The target was the type II toxin-antitoxin system HicA family toxin.

Target sequence: MRLPPELRSITVRELCAALERDGFVLDRQRGSHRVYYNPQDKRRVVIPYHRPGATLPYGTLKGIISDLGWTEEDFKRLKLL

Starting antibody Fv, with its heavy chain (HC) and light chain (LC) each numbered sequentially: VH: QVQLVQSGAEVKKPGSSVKVSCKASGGTFSTRPLSWVRQAPGQGLEWMGWIIPIVGYPNYAQKFQGRVIITADESSNTAYMELNSLKSEDTAVYYCAKDRNRGYHGIYVFTNSGLYIWGQGTMVTVSS VL: DIVLTQTPLSLPVSLGDQASISCRSSQSLLTTKGNNFLHWYLQKPGQSPKLLIYKASNRFSGVPDRFSGSGSGTDFTLKISRVEAEDLGVYFCSQDYNETAITFGAGTKLELK

A model of the two together, with the target as the first chain:
């Protein structure tokens, strides 16, 4: 999948907000780690949340978007633009 | 290459407990789920529970709730399954097993994709 | 709990035969993203189970192309186009649609006539 050139830099906090917009809920939290879960499609994400203001490297964001199955149709809805 | 190596066979008396270890090598341990599955002699497979080691909260099958404790030690890459109040019907081979998922700088996305890697199994025999 | 019913429970074959194993689920294993959370394992005598097919139809790495999975929702099939000696053993289907109540079928023993 090719990412649009206007994809904005996002933080860990903003990724979590995008997950919630995509139907994920916070399933578990212990220490600095969170598990988000989408009960509709059974996807899970384990995220270190000790620096929620840190921005995600482009390659990291690209890999996460690919594994979550997010496509260009989703980017506006998820506020990734 | 990921490997799961389990502790050796055990013979136990009814009413006692057993704690089986599962050491992971060659892969990511802390952020990936690890399951325990057992198989009584000549029988099918029975899922017992799973844990994501870094968050420390296991999920248990209803049948084992209250008798099983699944834990993980990140410093040694080892998971444990302890089964209490043993009965003869707990005689089985106990397996640990993991799925395969990718991670990106400590962020791991996964879906249920079956159990890809299995330990060699630990025979637990419960007899008088 | 989601019940998985495998048929047949015993499947006698000659080497080179085609084999077909059915797994029926008491409820749909299909998600809104189009995934079927049904998996197939082979357990050879004295060995741990090995993943063959995940999400109904995807061959796991290193699994020969004579194995194929099909089906959706509640009805699933594993086929072996030409049985070889190394294929003998017990085949299990498994669902993890409900990951807090993962279940397995009773198994199908593939054995020589």
């Amino acid at each position: 999948m090719r990412l649009p050139p206007e994809l904005r830099s996002i933080t860990v906090r903003e990724l979590c907000a995008a997950l919630e917009r995509d139907g994920f809920v916070l399933d578990r939290q212990r220490g600095s780690h969170r598990v988000y879960y989408n009960p509709q499609d059974k996807r899970r994400v384990v995220i270190p949340y000790h620096r929620p203001g840190a921005t995600l490297p482009y390659g990291t964001l690209k890999g996460i978007i690919s594994d979550l199955g997010w496509t260009e149709e989703d980017f506006k809805r998820l506020k990734l633009l | 290459q990921v490997q799961l190596v389990q502790s050796g066979a055990e013979v136990k008396k009814p009413g006692s407990s057993v704690k089986v270890s599962c050491k992971a090598s060659g892969g990511t341990f802390s952020t990936r789920p690890l399951s325990w599955v057992r198989q009584a002699p000549g029988q099918g497979l029975e899922w017992m529970g799973w844990i994501i080691p870094i968050v420390g909260y296991p999920n248990y099958a209803q049948k084992f709730q209250g008798r099983v404790i699944i834990t993980a030690d990140e410093s040694s890459n080892t998971a444990y399954m302890e089964l209490n109040s043993l009965k003869s019907e707990d005689t089985a081979v106990y397996y640990c097993a993991k799925d395969r998922n990718r991670g990106y700088h400590g962020i791991y996305v996964f879906t249920n994709s079956g159990l890809y890697i299995w330990g060699q199994g630990t025979m637990v025999t419960v007899s008088s | 709990d989601i019940v998985l019913t495998q048929t047949p429970l015993s499947l006698p074959v000659s080497l080179g035969d085609q084999a077909s194993i059915s797994c029926r689920s008491s409820q749909s294993l299909l998600t809104t993203k189009g995934n079927n959370f049904l998996h197939w394992y082979l357990q050879k005598p004295g060995q741990s189970p090995k993943l063959l097919i995940y999400k109904a139809s995807n061959r796991f790495s290193g699994v020969p192309d004579r194995f194929s999975g099909s089906g959706s929702g509640t009805d699933f099939t594993l086929k072996i186009s030409r049985v070889e000696a190394e294929d003998l053993g017990v085949y299990f289907c498994s669902q993890d649609y409900n990951e807090t109540a993962i279940t397995f079928g009773a198994g199908t023993k593939l054995e020589l006539k």

All structures and binding outcomes here were predicted by computation, and none was measured in an assay.

Predicted binding by the HC Tyr104→His candidate surpassed that of the starting design. In CDR-H3, the tyrosine had lain against target helix residues Thr60, Gly63, Ile64 and Asp67, hydrogen bonding to Asp67. Histidine kept that bond and the other packing, while HC Arg102 took over the packing against Asp67. The smaller polar ring may have made room for this neighbor. The candidate became the reference, the design on which further edits were made.

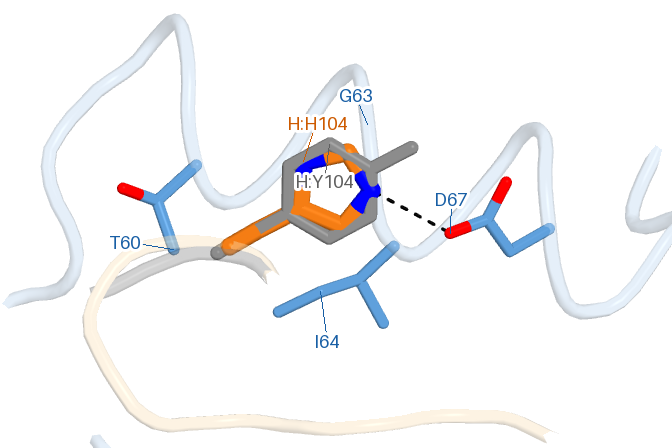
HC Tyr104→His beside target Thr60, Gly63, Ile64 and Asp67, with the old side chain gray, the new one orange and target residues blue. Here and below, any dashes link polar atoms that lie close in one sampled model; the discussion ignores those that don't recur across predictions.

HC Gly56→Pro/Ile107→Tyr seemed to leave predicted affinity about the same and was not kept. In CDR-H2, proline rested against target Arg30, which glycine had only grazed. In CDR-H3, tyrosine gave up isoleucine's hydrophobic contacts with target Ile47 and Ile64 and made a backbone hydrogen bond to Asp67. Neighboring contacts shifted too, so gains and losses may have cancelled.

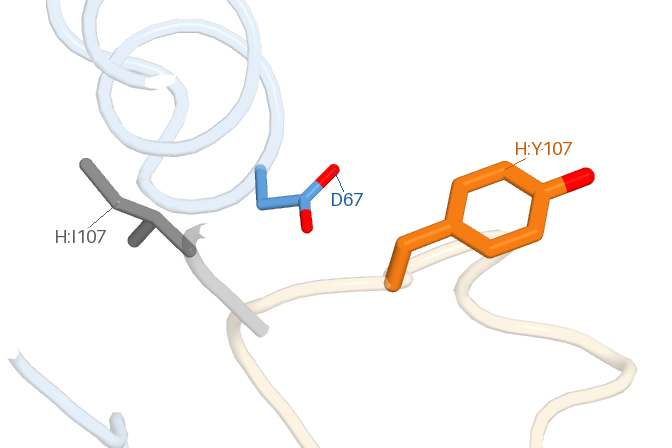
HC Ile107→Tyr near target Asp67, with the old binder laid onto the new pose.

With HC Val109→Lys, the complex was predicted to form far less readily, and the reference stood. This CDR-H3 valine had nestled against target Val45, Asp67 and Leu68. The lysine variant could not be placed reliably on the target, leaving its contacts unknown. A long, charged side chain was probably too costly to bury in this largely hydrophobic spot, even with an aspartate nearby.

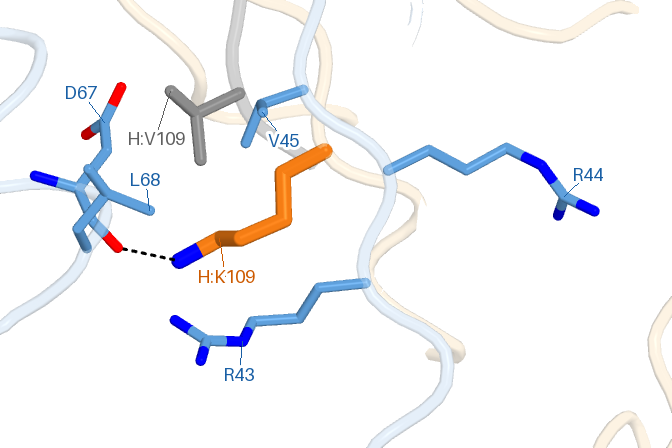
HC Val109→Lys with target Arg43, Arg44, Val45, Asp67 and Leu68.

When LC Thr31→Gln was introduced into the reference, modelled binding held steady. This CDR-L1 position traded packing against target Asp41 for a hydrogen bond to its backbone, while some CDR-H3 contacts shifted or disappeared. Either polar side chain appeared acceptable beside this target loop, and threonine was retained.

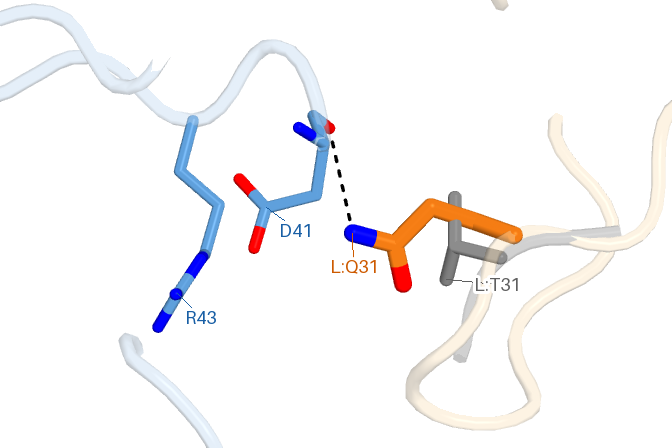
LC Thr31→Gln near target Asp41 and Arg43, with the old binder superposed on the new pose.

Computed binding by the LC Lys33→Arg candidate exceeded that of the reference. The CDR-L1 lysine had touched target Asp41 while sitting near the like charge of target Arg43. Arginine did both as well, but also lay against Arg43 and hydrogen bonded to the target backbone at Leu68 and Gly69. Its flat guanidinium group, rich in hydrogen bond donors, probably gained enough to outweigh any repulsion. The edit was carried forward.

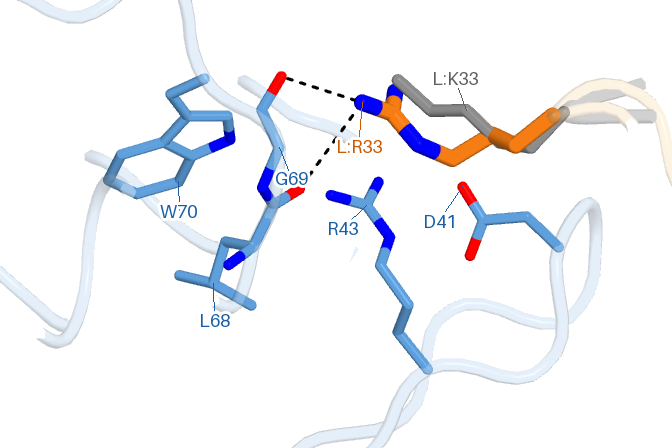
LC Lys33→Arg among target Asp41, Arg43, Leu68, Gly69 and Trp70.

HC Tyr108→Leu appeared to diminish predicted affinity and was set aside. The main chain of this CDR-H3 residue still hydrogen bonded to that of target Val46. Nearby, however, HC Arg102 lost its packing against target Asp67, as did HC His104 against target Ile64, although LC Arg33 gained a salt bridge to target Asp41. The aromatic ring may have helped hold CDR-H3 against the helix.

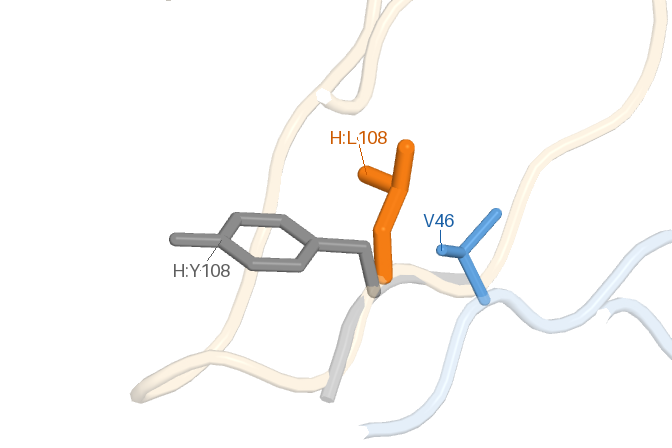
HC Tyr108→Leu beside target Val46.

After HC Ile52→Val, the complex was expected to form less readily. The CDR-H2 isoleucine had reached target Val46 in the reference, whereas valine made no lasting target contact. Being one carbon shorter apparently put this hydrophobic partner out of reach, and isoleucine stayed.

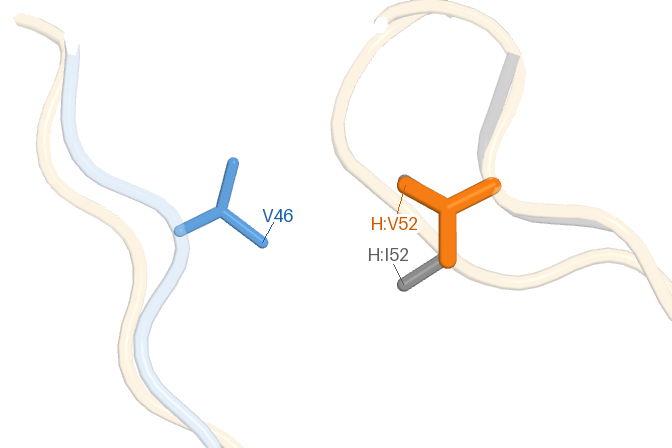
HC Ile52→Val with target Val46.

When HC Val55→Thr/LC Phe37→Glu was introduced, predicted binding declined. In CDR-H2, threonine exchanged valine's packing against target His33 and Val35 for a backbone hydrogen bond to Arg30, and HC Tyr57 and Asn59 lost their hydrogen bonds to target Arg28. In CDR-L1, glutamate lost phenylalanine's contact with target Lys42 and formed no salt bridge in return. Both edits made a nonpolar contact residue polar, so either could have been responsible. Neither was kept.

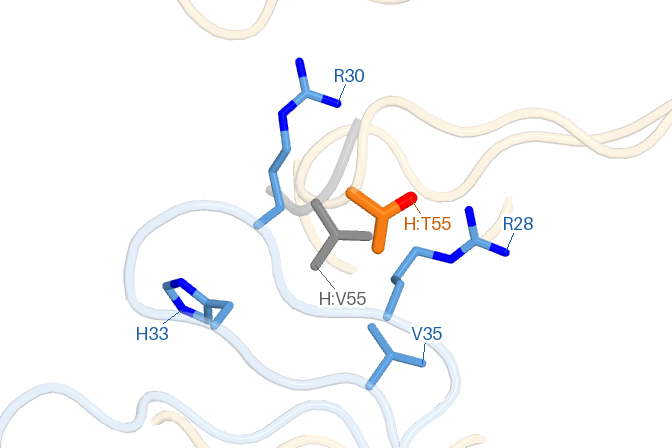
HC Val55→Thr with target Arg28, Arg30, His33 and Val35.

Modelled binding by the LC Tyr97→Phe candidate resembled that of the reference, which remained unchanged. Both rings at this CDR-L3 position leaned on target Lys42, and phenylalanine also showed a backbone hydrogen bond to it, as tyrosine had in the starting design. The hydroxyl therefore seemed dispensable.

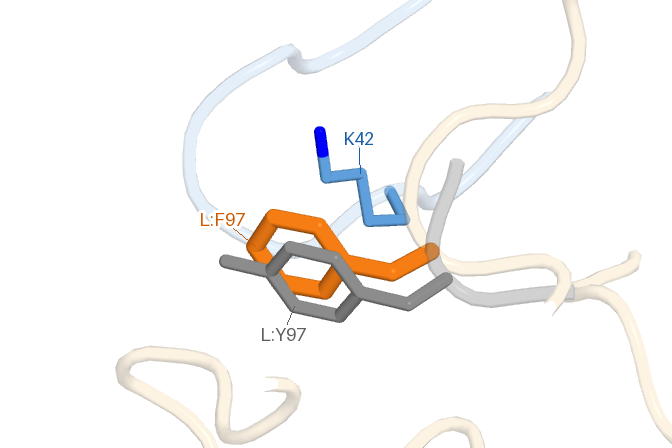
LC Tyr97→Phe beside target Lys42.

HC Ile107→Val/Tyr108→Leu seemed to lower computed affinity and was dropped. Valine still touched target Ile47 and Ile64, and leucine preserved the main-chain bond to target Val46, so the contacts did not explain the decline. The leucine edit had already been unfavorable alone, which left the effect of valine unresolved.

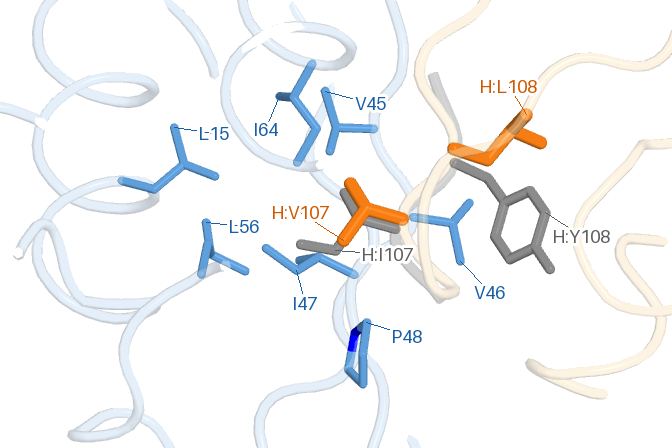
HC Ile107→Val/Tyr108→Leu amid target residues including Val45, Val46, Ile47 and Ile64.

With HC Val109→Ile/LC Phe37→Leu, the complex was predicted to form more readily. Isoleucine kept valine's contacts with target Val45, Asp67 and Leu68 and extended to Ile64, while leucine maintained the packing against target Lys42. Elsewhere, HC Phe110 gained contact with target Val46, and LC Thr32 hydrogen bonded to the backbone of target Gln40. HC Thr111 and LC Glu99 lost packing against target Arg43 and Arg44, respectively. Fuller occupation of the hydrophobic patch between strand and helix was a plausible cause, but neither edit was tried alone. Both entered the reference.

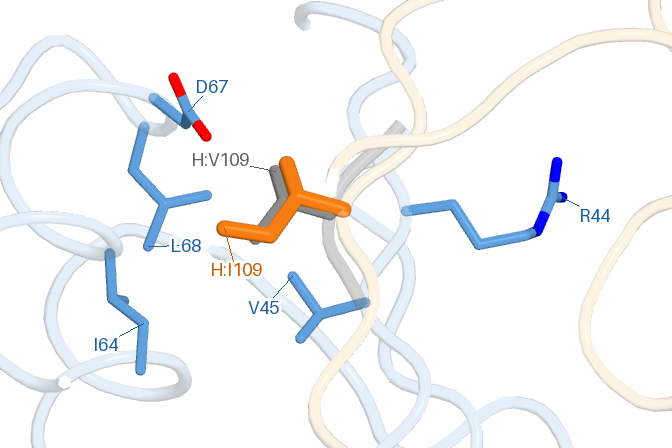
HC Val109→Ile among target Arg44, Val45, Ile64, Asp67 and Leu68.

When HC Ile54→Trp/His104→Asp was introduced, modelled binding fell sharply. In CDR-H2, tryptophan kept the contact with target His33, added a hydrogen bond to it and reached Pro48. However, HC Trp50 came away from target Arg44, and HC Tyr57 and Asn59 lost their bonds to target Arg28. Aspartate engaged target Thr60 in place of histidine's partners Gly63, Ile64 and Asp67. Repulsion from Asp67, displacement of CDR-H2 by the bulky indole, or both could have accounted for the loss. The pair was discarded.

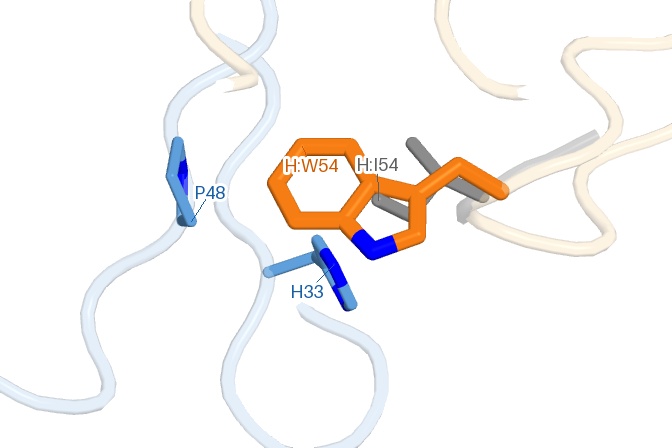
HC Ile54→Trp near target His33 and Pro48, with the old binder overlaid on the new pose.

Predicted binding by the HC Gly106→Ile candidate trailed far behind that of the reference, so glycine stayed. It had only brushed target Val46 and Pro48. Isoleucine settled against Pro48, and HC Ile52 and LC Glu99 regained packing, but neighboring HC His105 lost its hydrogen bond to target Thr60. These changes hardly explained so large a drop. CDR-H3 may have needed glycine's small size or backbone freedom here.

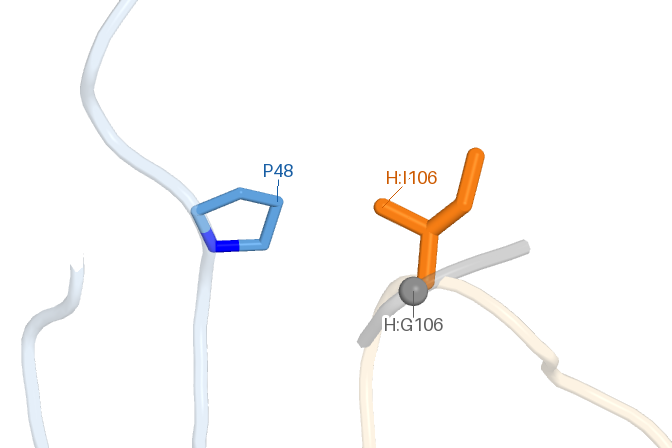
HC Gly106→Ile beside target Pro48.

HC Tyr108→Leu/LC Thr32→Val appeared to weaken predicted affinity and was not adopted. Leucine kept the main-chain bond to target Val46 and now also packed against it. In CDR-L1, valine touched target Gln40 but lost threonine's hydrogen bond to its backbone, and LC Arg33 lost its bond to target Leu68. The missing hydroxyl may have mattered, although the leucine edit alone could have explained the decline.

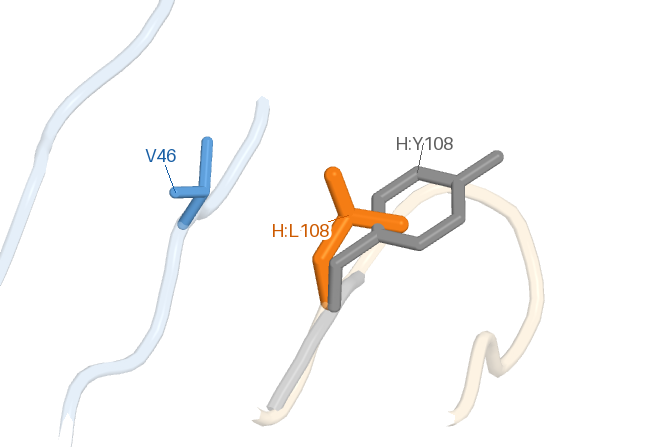
HC Tyr108→Leu shown with target Val46.

After HC Ile54→Leu/Asn59→Asp, the complex was expected to form about as readily, and the reference was retained. Within CDR-H2, leucine met target His33 as isoleucine had, and aspartate turned asparagine's hydrogen bond with target Arg28 into a salt bridge. The cost of stripping water from the new charge may have offset its attraction, though the edits were not separated.

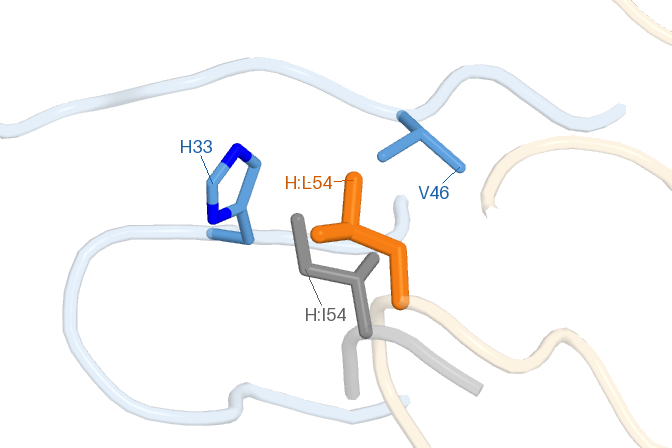
HC Ile54→Leu with target His33 and Val46.

The best design overall carried HC Tyr104→His/Val109→Ile and LC Lys33→Arg/Phe37→Leu. It was predicted to bind far better than the starting design, with a confidently modelled interface.

Final sequence: VH: QVQLVQSGAEVKKPGSSVKVSCKASGGTFSTRPLSWVRQAPGQGLEWMGWIIPIVGYPNYAQKFQGRVIITADESSNTAYMELNSLKSEDTAVYYCAKDRNRGHHGIYIFTNSGLYIWGQGTMVTVSS VL: DIVLTQTPLSLPVSLGDQASISCRSSQSLLTTRGNNLLHWYLQKPGQSPKLLIYKASNRFSGVPDRFSGSGSGTDFTLKISRVEAEDLGVYFCSQDYNETAITFGAGTKLELK

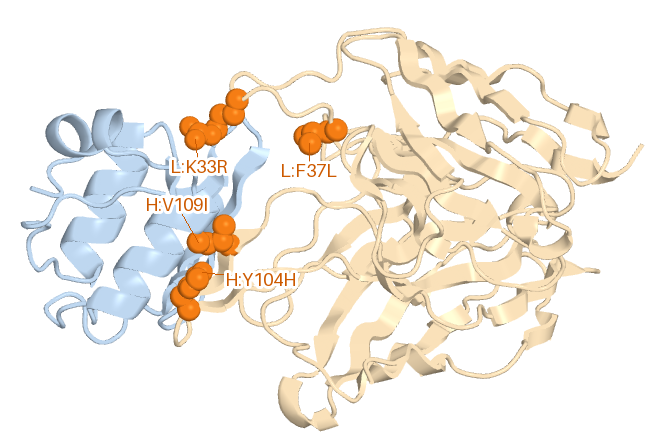
The whole final complex, with the target pale blue, the binder pale orange and side chains that differ from the start as orange spheres.

The predictions favored an interface built around CDR-H3. The main chains of HC Tyr108 and Phe110 paired with the target strand at Val46 and Arg44, while branched hydrophobic side chains at HC 107 and 109 covered target Val45, Ile47, Ile64 and Leu68. Along the target helix, histidine was preferred to tyrosine at HC 104, where it shared target Asp67 with HC Arg102, and HC His105 bonded to target Thr60. HC Gly106 and Tyr108 were worth keeping, possibly for the loop's shape.

Around this core, the predictions favored arginine at LC 33 to reach the target backbone, and isoleucine over valine at HC 52. The best design also kept aliphatic residues at HC 54 and 55 against target His33, hydrogen bonds from CDR-H2 to target Arg28, and a salt bridge from LC Glu99 to target Arg44. LC Thr32 bonded to target Gln40, while LC Leu37 and an aromatic ring at LC 97 met target Lys42.

The clearest things to avoid were lysine at HC 109, bulk at HC 106 and leucine at HC 108. Acidic residues at HC 104 or LC 37, tryptophan at HC 54, threonine at HC 55 and valine at LC 32 were also suspect, though each was predicted to bind worse only as part of a pair.